User: The target is antibiotic biosynthesis monooxygenase from Actinomycetes.

Target sequence: MSVIMIAEVAGADATFIDAMRAAGVAEALATRPGFVSHISGAADSGYRVVEVWESREAHQDWVDKVVLPNMPPGAPAPTTEYIDLLMAVPEG

Starting nanobody: QVQLQESGGGSVQPGGSLTLSCAASGYTESIFIMGWFRQAPGKENEGVAAIFIYTGITTYADSVKGRFTISRDNAKDTVYLRMNSLKPEDTAIYYCASFVIYDDTGDLKVYWGQGTQVTVSS

Folding the sequences together gives this model.
Amino acid sequence: MSVIMIAEVAGADATFIDAMRAAGVAEALATRPGFVSHISGAADSGYRVVEVWESREAHQDWVDKVVLPNMPPGAPAPTTEYIDLLMAVPEG
Amino acid sequence: QVQLQESGGGSVQPGGSLTLSCAASGYTESIFIMGWFRQAPGKENEGVAAIFIYTGITTYADSVKGRFTISRDNAKDTVYLRMNSLKPEDTAIYYCASFVIYDDTGDLKVYWGQGTQVTVSS
């Protein structure tokens, strides 16, 4: 069952996000097995990430194989929540 | 908190080579990506090459693949951009960037160098 992944990181502004995209990081995500979609933005409390994945395990594999190996020692993990996807418009 | 110092820019003829370097100081253990961006007159800033500091994975813009190489030193606080087969369209100010995650807050920041001019002309 597809899942909605919700995560929050303390802060990321538009300048950081634009630079990450220009560095080619978005392509690495977009090509991961089981990836469906990503939206994110700055909230008052921090930077909020919402993604759709074909399974919780597909997202976890991305984290284990790409995200965590590239993080500095001691970097705090973002808070992460998974919700069952029941409806998306547009579908797909 | 992170300071970047670029060097190696200059003028060359088409087909020439240059190597840029960028030394990071400050909270360098919090850097997870370093890279090079460039801005030509009248154009937007564009990514050129980047390296993931902890794994060594590299990315390149299509326009520089096969001609430019990004690398890092063993201490992981200096990156290099070797630029071969330079073309007039490579003329730009080249900026080093570092992508940082702070270990106390998880804040994500990008820090920029002052830029170094590369000019490719006859």

Model: Every structure and binding outcome here is predicted rather than measured.

User: With each chain numbered sequentially, the first change is T59->V in the binder's CDR2, where threonine hydrogen-bonds to the backbone of target A23. Is this a gain, a loss or neutral for binding?

Model: A predicted loss. V59 only grazes target A23. Valine is close to threonine in size but has no hydroxyl, so the missing hydrogen bond is the likely cost. Binder D107 also loses its bond to target G11. The starting design remains the parent sequence.

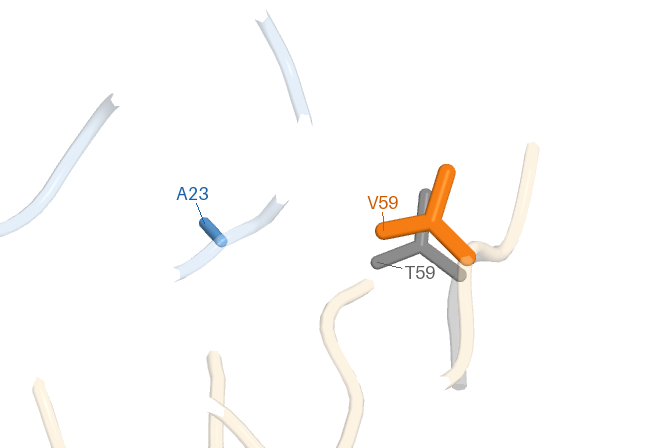
T59->V beside target A23, with the old side chain gray, the new one orange and the target blue. Dashes in these pictures mark polar contacts in a single prediction; the discussion ignores those that don't recur across predictions.

User: Next is L108->V + V110->R in CDR3. L108 contacts target A12 and F16 and shares a backbone hydrogen bond with G11, while V110 rests on target T15, F16 and A19. Is binding stronger or weaker?

Model: Far weaker in the prediction, with no reliable bound arrangement. Shortening one hydrophobic side chain and replacing another with a long, charged one probably disrupts packing around target F16, though their effects can't be separated.

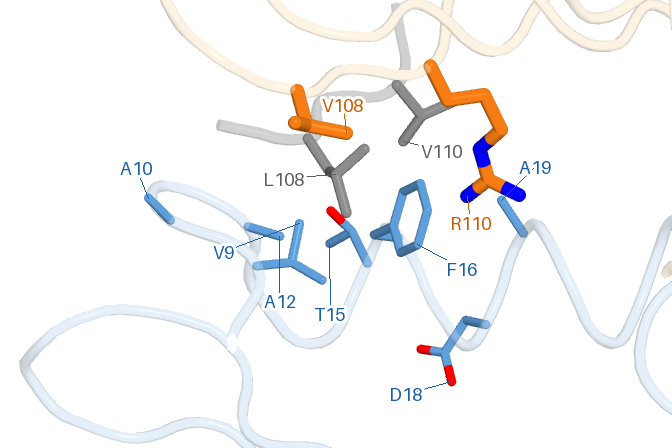
L108->V + V110->R near target A12, T15, F16 and A19.

User: In CDR3, F99 lies against target F16, A19 and M20, and D107 bonds to the backbone of target G11. Following F99->L + D107->N, how does the binder compare with the parent sequence?

Model: It is predicted to bind much worse and can't be placed on the target with confidence. Leucine may cover that nonpolar helix face less well than an aromatic ring, but removing the charge at 107 could also contribute.

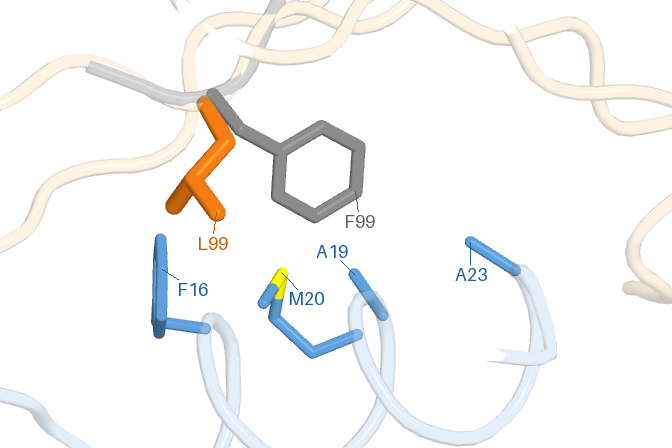
F99->L laid onto the parent's pose, with target F16, A19, M20 and A23.

User: S30 in CDR1 just brushes target P72. Does S30->G reduce the binder's hold?

Model: No, the predicted hold is about the same, and the parent sequence stays. G30 still skims target P72, so the serine side chain probably adds little. Binder I101, D107 and L108 gain packing against target M71, G11 and V9 respectively, while L108 loses its backbone hydrogen bond.

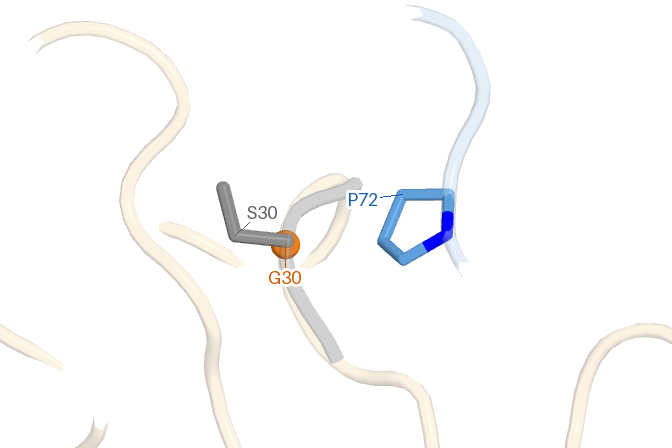
S30->G beside target P72.

User: F32 in CDR1 contacts target F16, M20 and P72, and D103 in CDR3 contacts target G74. Is F32->L + D103->T an improvement?

Model: No, it's a predicted step backward. L32 touches target M71 and P72 but no longer packs against F16 or M20. T103 adds target A75, and binder L108 adds target V9. The phenylalanine's reach from helix to loop may matter more than these additions, although neither change is isolated.

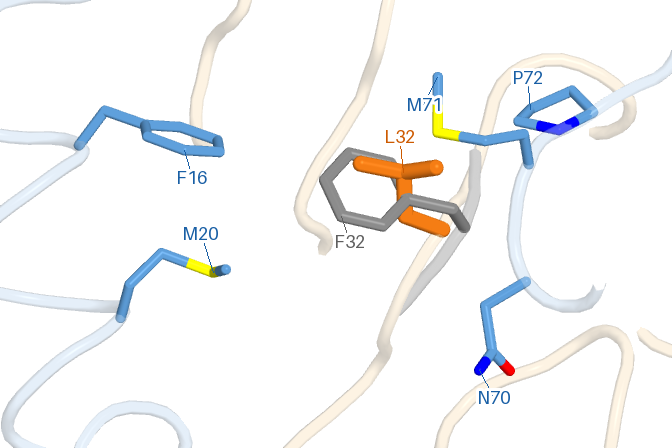
F32->L among target F16, M20, M71 and P72.

User: In CDR2, Y54 lies along target N70 to P73, while T55 contacts target P69 and N70 and hydrogen-bonds to the latter. Suppose Y54->W + T55->R were present. Would this be a poorer binder?

Model: Yes, it is expected to be a much poorer one. No dependable complex emerges. Two larger side chains may be hard to fit against this stiff, proline-rich stretch, and the threonine's hydrogen bond may go unreplaced.

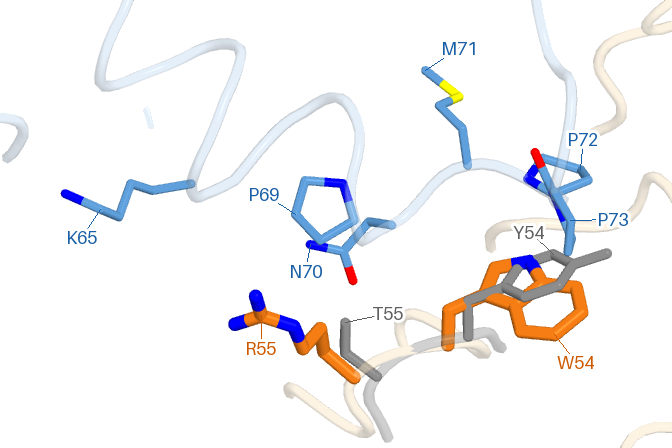
Y54->W + T55->R along target P69 to P73.

User: S30->G + D107->I alters the serine that brushes target P72 and the aspartate bonded to the backbone of target G11. Gain, loss or neutral?

Model: A predicted gain, and this mutant becomes the parent sequence. I107 packs against target A10, G30 still grazes target P72, and binder I101 and L108 pick up target M71 and V9 respectively. Since S30->G alone is neutral, the isoleucine probably supplies the benefit, with nonpolar packing suiting this uncharged part of the loop better than a carboxylate.

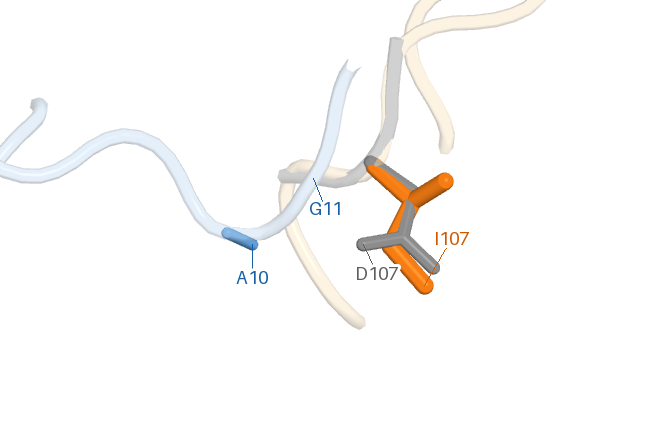
D107->I beside target A10 and G11.

User: K109 in CDR3 makes only glancing contact with target F16. Is the K109->N mutant's binding stronger or weaker?

Model: Weaker, as modelled. N109 touches target F16 just as lightly, so the contacts don't explain the drop.

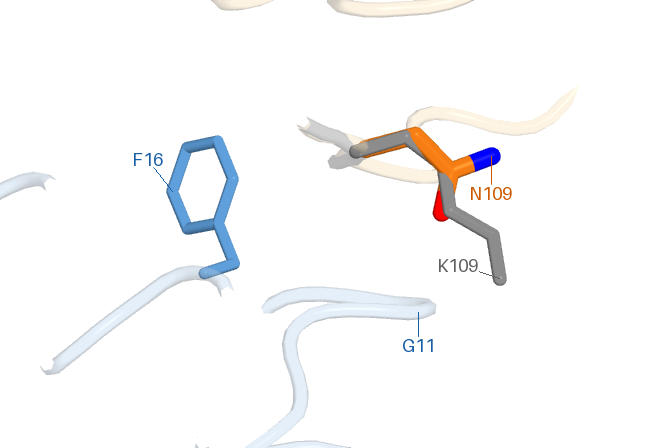
K109->N near target G11 and F16.

User: In CDR3, Y102 skims target P76, and G106 skims target V9, A10, G11 and P76. How does Y102->W + G106->R compare with the parent sequence?

Model: Its computed binding is much worse. R106 bonds to the backbone of target E8 and rests on P76, but W102 finds no lasting contact. Binder I101, I107 and W112 lose target A75, A10 and A19 respectively. The added bulk may shift CDR3, sacrificing existing packing for new contacts.

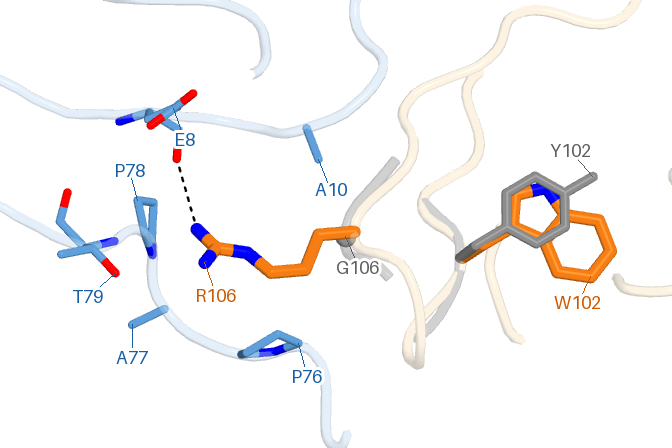
Y102->W + G106->R near target E8, A10 and P76 to T79.

User: A50 in CDR2 lightly touches target A23. Does A50->G loosen the hold?

Model: Yes, the predicted hold is greatly reduced. G50 has no consistent target contact, binder F52 loses packing against target V25, and binder I107 loses target A10. Alanine's methyl group may support neighbouring side chains, or glycine may make the backbone too flexible.

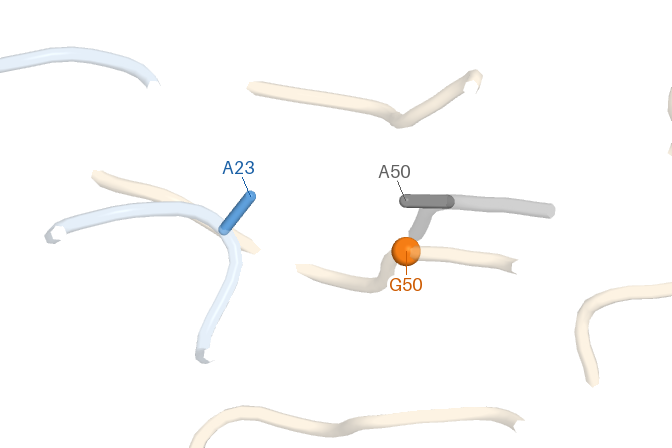
A50->G beside target A23.

User: Binder L108 now contacts target V9, A12 and F16, with a backbone bond to G11. Does L108->F improve on the parent sequence?

Model: No, it's a large predicted step backward. F108 keeps target V9 and F16 but trades A12 for M71, and its backbone bond moves to target A10. Binder W112 also loses target A19. The ring seems too large to fit without pushing CDR3 out of register.

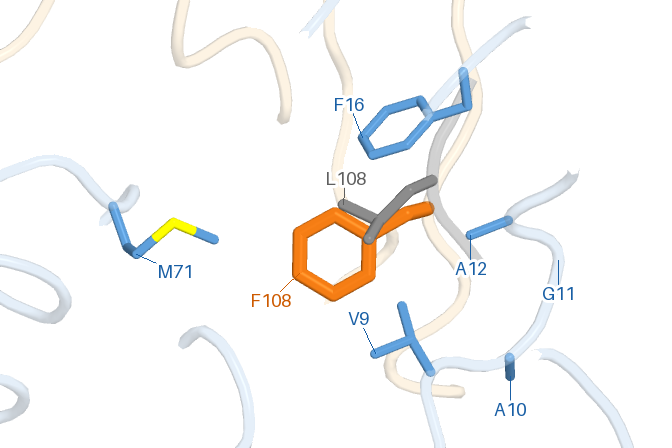
L108->F among target V9 to A12, F16 and M71.

User: F52 in CDR2 rests on target V25 and N70, and binder I107 on target A10. Would F52->W + I107->D make a poorer binder?

Model: Yes, a poorer one by prediction. W52 keeps both contacts and adds target V66, but D107 only grazes target A10 and G11, and binder L108 loses target V9. Giving up the isoleucine's packing could account for this, leaving the tryptophan's effect uncertain.

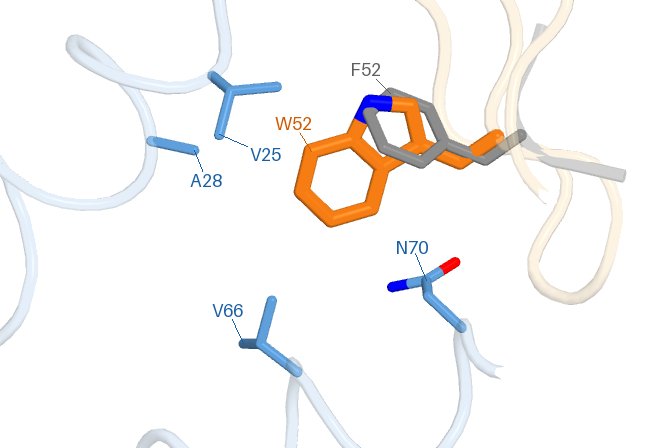
F52->W among target V25, A28, V66 and N70.

User: I31 in CDR1 grazes target P72, and binder F52 contacts target V25 and N70. Is I31->T + F52->Y a gain, a loss or neutral?

Model: A computed gain, so both changes join the parent sequence. T31 still grazes target P72, Y52 keeps target N70 but not V25, and binder I107 adds target G11. The new hydroxyls may suit partly exposed positions, but the contacts offer no clear explanation, and neither change can take sole credit.

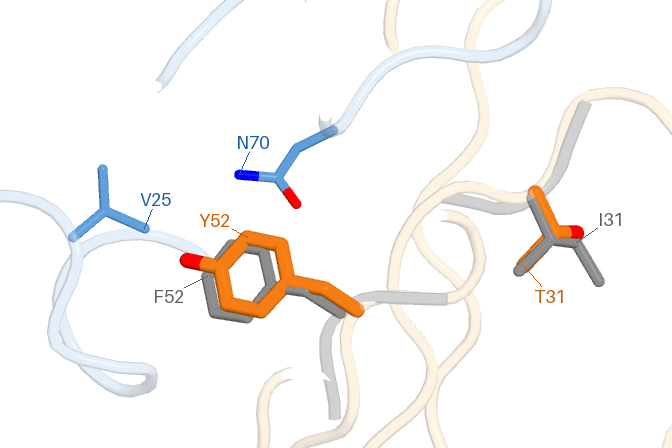
I31->T + F52->Y with target V25 and N70.

User: In CDR3, I101 sits against target M71, P72 and A75, while L108 contacts target V9, A12 and F16 and bonds to G11 through its backbone. With I101->N + L108->V, is binding stronger or weaker?

Model: Far weaker, as predicted, and the binder's position on the target becomes uncertain. Asparagine brings a polar amide to a nonpolar patch, and valine has less reach than leucine. Both mutants containing L108->V fare badly, which casts suspicion on it, but each also carries another change that could be responsible.

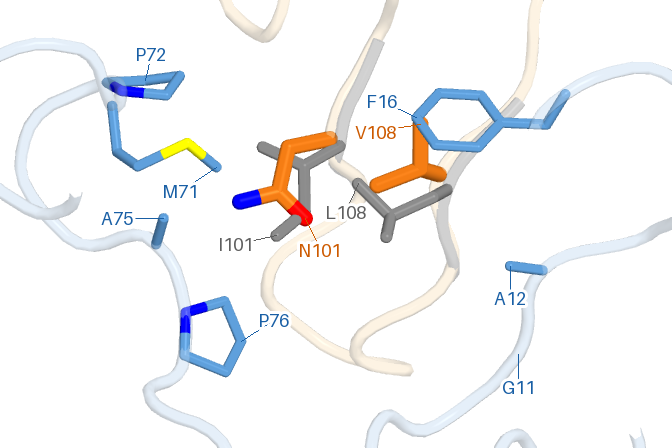
I101->N + L108->V laid onto the parent's pose, with target G11, A12, F16, M71, P72 and A75.

User: Binder D103 now only skims target G74 and P76. Following D103->N, how does binding compare?

Model: It is predicted to be comparable, so the parent sequence keeps D103. N103 bonds to the backbone of target P73 and contacts A75. The amide can donate a hydrogen bond, but here that may merely replace one made with water.

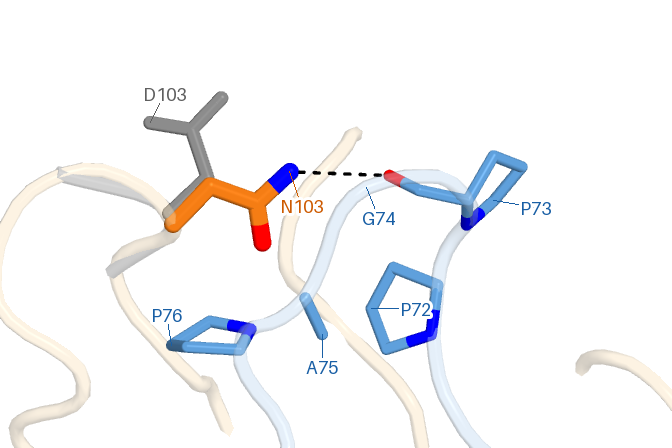
D103->N beside target P72 to P76.

User: Binder T55 rests on target P69 and N70 and hydrogen-bonds to N70, while binder V110 covers target T15, F16 and A19. Does T55->Q + V110->T reduce the hold?

Model: Yes, the modelled hold drops sharply. Q55 keeps both packing contacts but bonds to the backbone of target P69 instead, and T110 retains only target F16. Binder A50 gains target A23, while binder I107 loses target G11. A hydroxyl in place of valine's methyl probably suits the nonpolar helix face poorly, though the longer glutamine may share the blame.

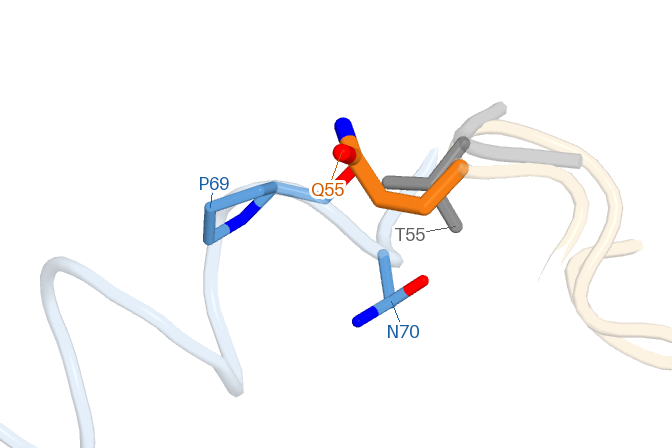
T55->Q beside target P69 and N70.

User: I33 in CDR1 lies against target M20. Is I33->L an improvement over the parent sequence?

Model: Yes, a predicted improvement, and this mutant becomes the parent sequence. L33 only brushes target M20 and V25, so the contacts don't account for the gain. Leucine branches farther from the backbone than isoleucine, which may let its neighbours settle more comfortably.

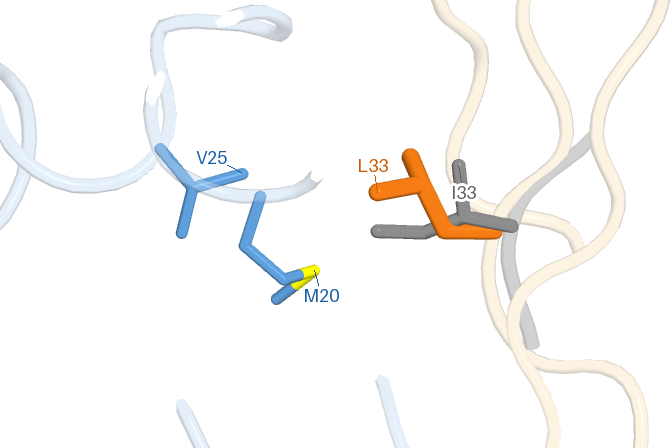
I33->L near target M20 and V25.

User: Y52 in CDR2 contacts target N70, and T105 in CDR3 grazes target A10 and P76. Suppose Y52->S + T105->L were present. Would the binder be poorer?

Model: Yes, it is expected to be much poorer, with no trustworthy model of the complex. Serine keeps a hydroxyl but lacks the ring, probably leaving a gap beside target N70. The bulkier leucine at 105 could also disturb CDR3.

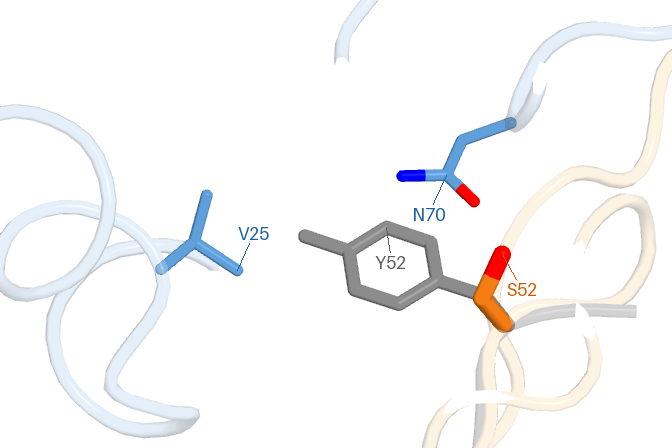
Y52->S laid onto the parent's pose, with target V25 and N70.

User: Binder I107 rests against target A10 and G11. Is I107->D, on its own, a gain, a loss or neutral?

Model: A predicted loss. D107 restores the hydrogen bond to the backbone of target G11 but gives up the isoleucine's packing. That bond probably doesn't repay the lost nonpolar contact and the cost of drawing a carboxylate partly out of water.

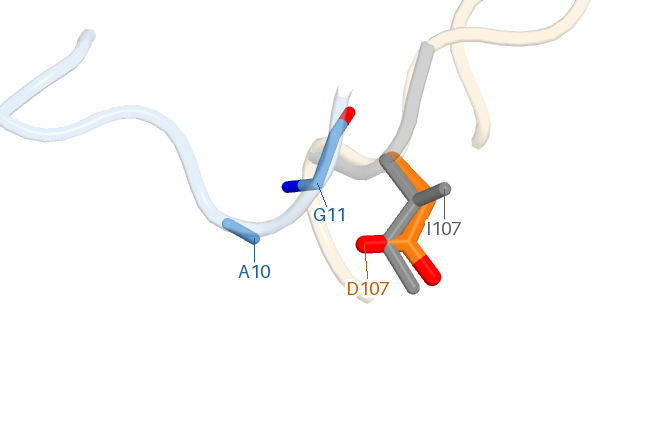
I107->D beside target A10 and G11.

User: Which design is best overall, and what does this target want from a binder?

Model: The best carries S30->G + I31->T + I33->L + F52->Y + D107->I. It is predicted to bind far better than the starting nanobody, and its interface is modelled with confidence.

Final sequence: QVQLQESGGGSVQPGGSLTLSCAASGYTEGTFLMGWFRQAPGKENEGVAAIYIYTGITTYADSVKGRFTISRDNAKDTVYLRMNSLKPEDTAIYYCASFVIYDDTGILKVYWGQGTQVTVSS

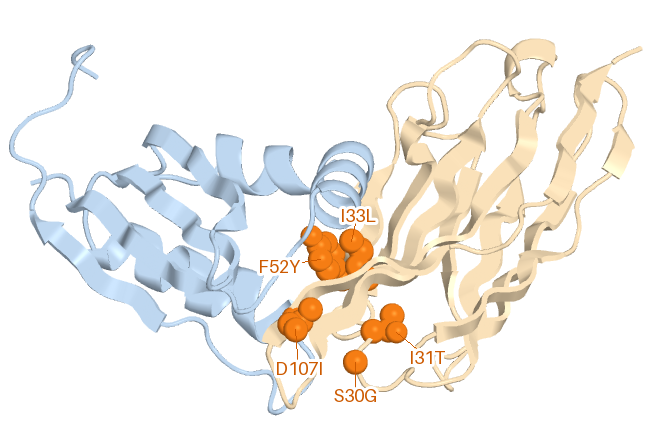
The whole final complex, with the target pale blue, the binder pale orange and side chains that differ from the start as orange spheres.

The predictions favor close-fitting nonpolar side chains over the target's helix face around F16, A19 and M20. Binder F32, F99 and V110 cover it, supported by framework F37 and W112. Along the target's V9 to A12 loop, they favor isoleucine over aspartate at binder position 107, and leucine at 108, whose backbone bonds to target G11.

Against the target's proline-rich P69 to A75 stretch, the favored binder has aromatic rings at 52 and 54 and a hydrophobic side chain at 101. Its small polar T55 and T59 supply hydrogen bonds to target N70 and the A23 backbone respectively. Binder L33, A50 and K109 are also preferred to the alternatives seen, despite their light contacts.

The predictions argue against phenylalanine at binder position 108, glycine at 50 and losing the hydroxyl at 59. Less certainly, since the evidence comes from paired changes, they discourage polar or charged residues at 101 and 110, removing the rings at 32, 52 and 99, shortening 108, and adding bulk at 54, 55, 102 and 106.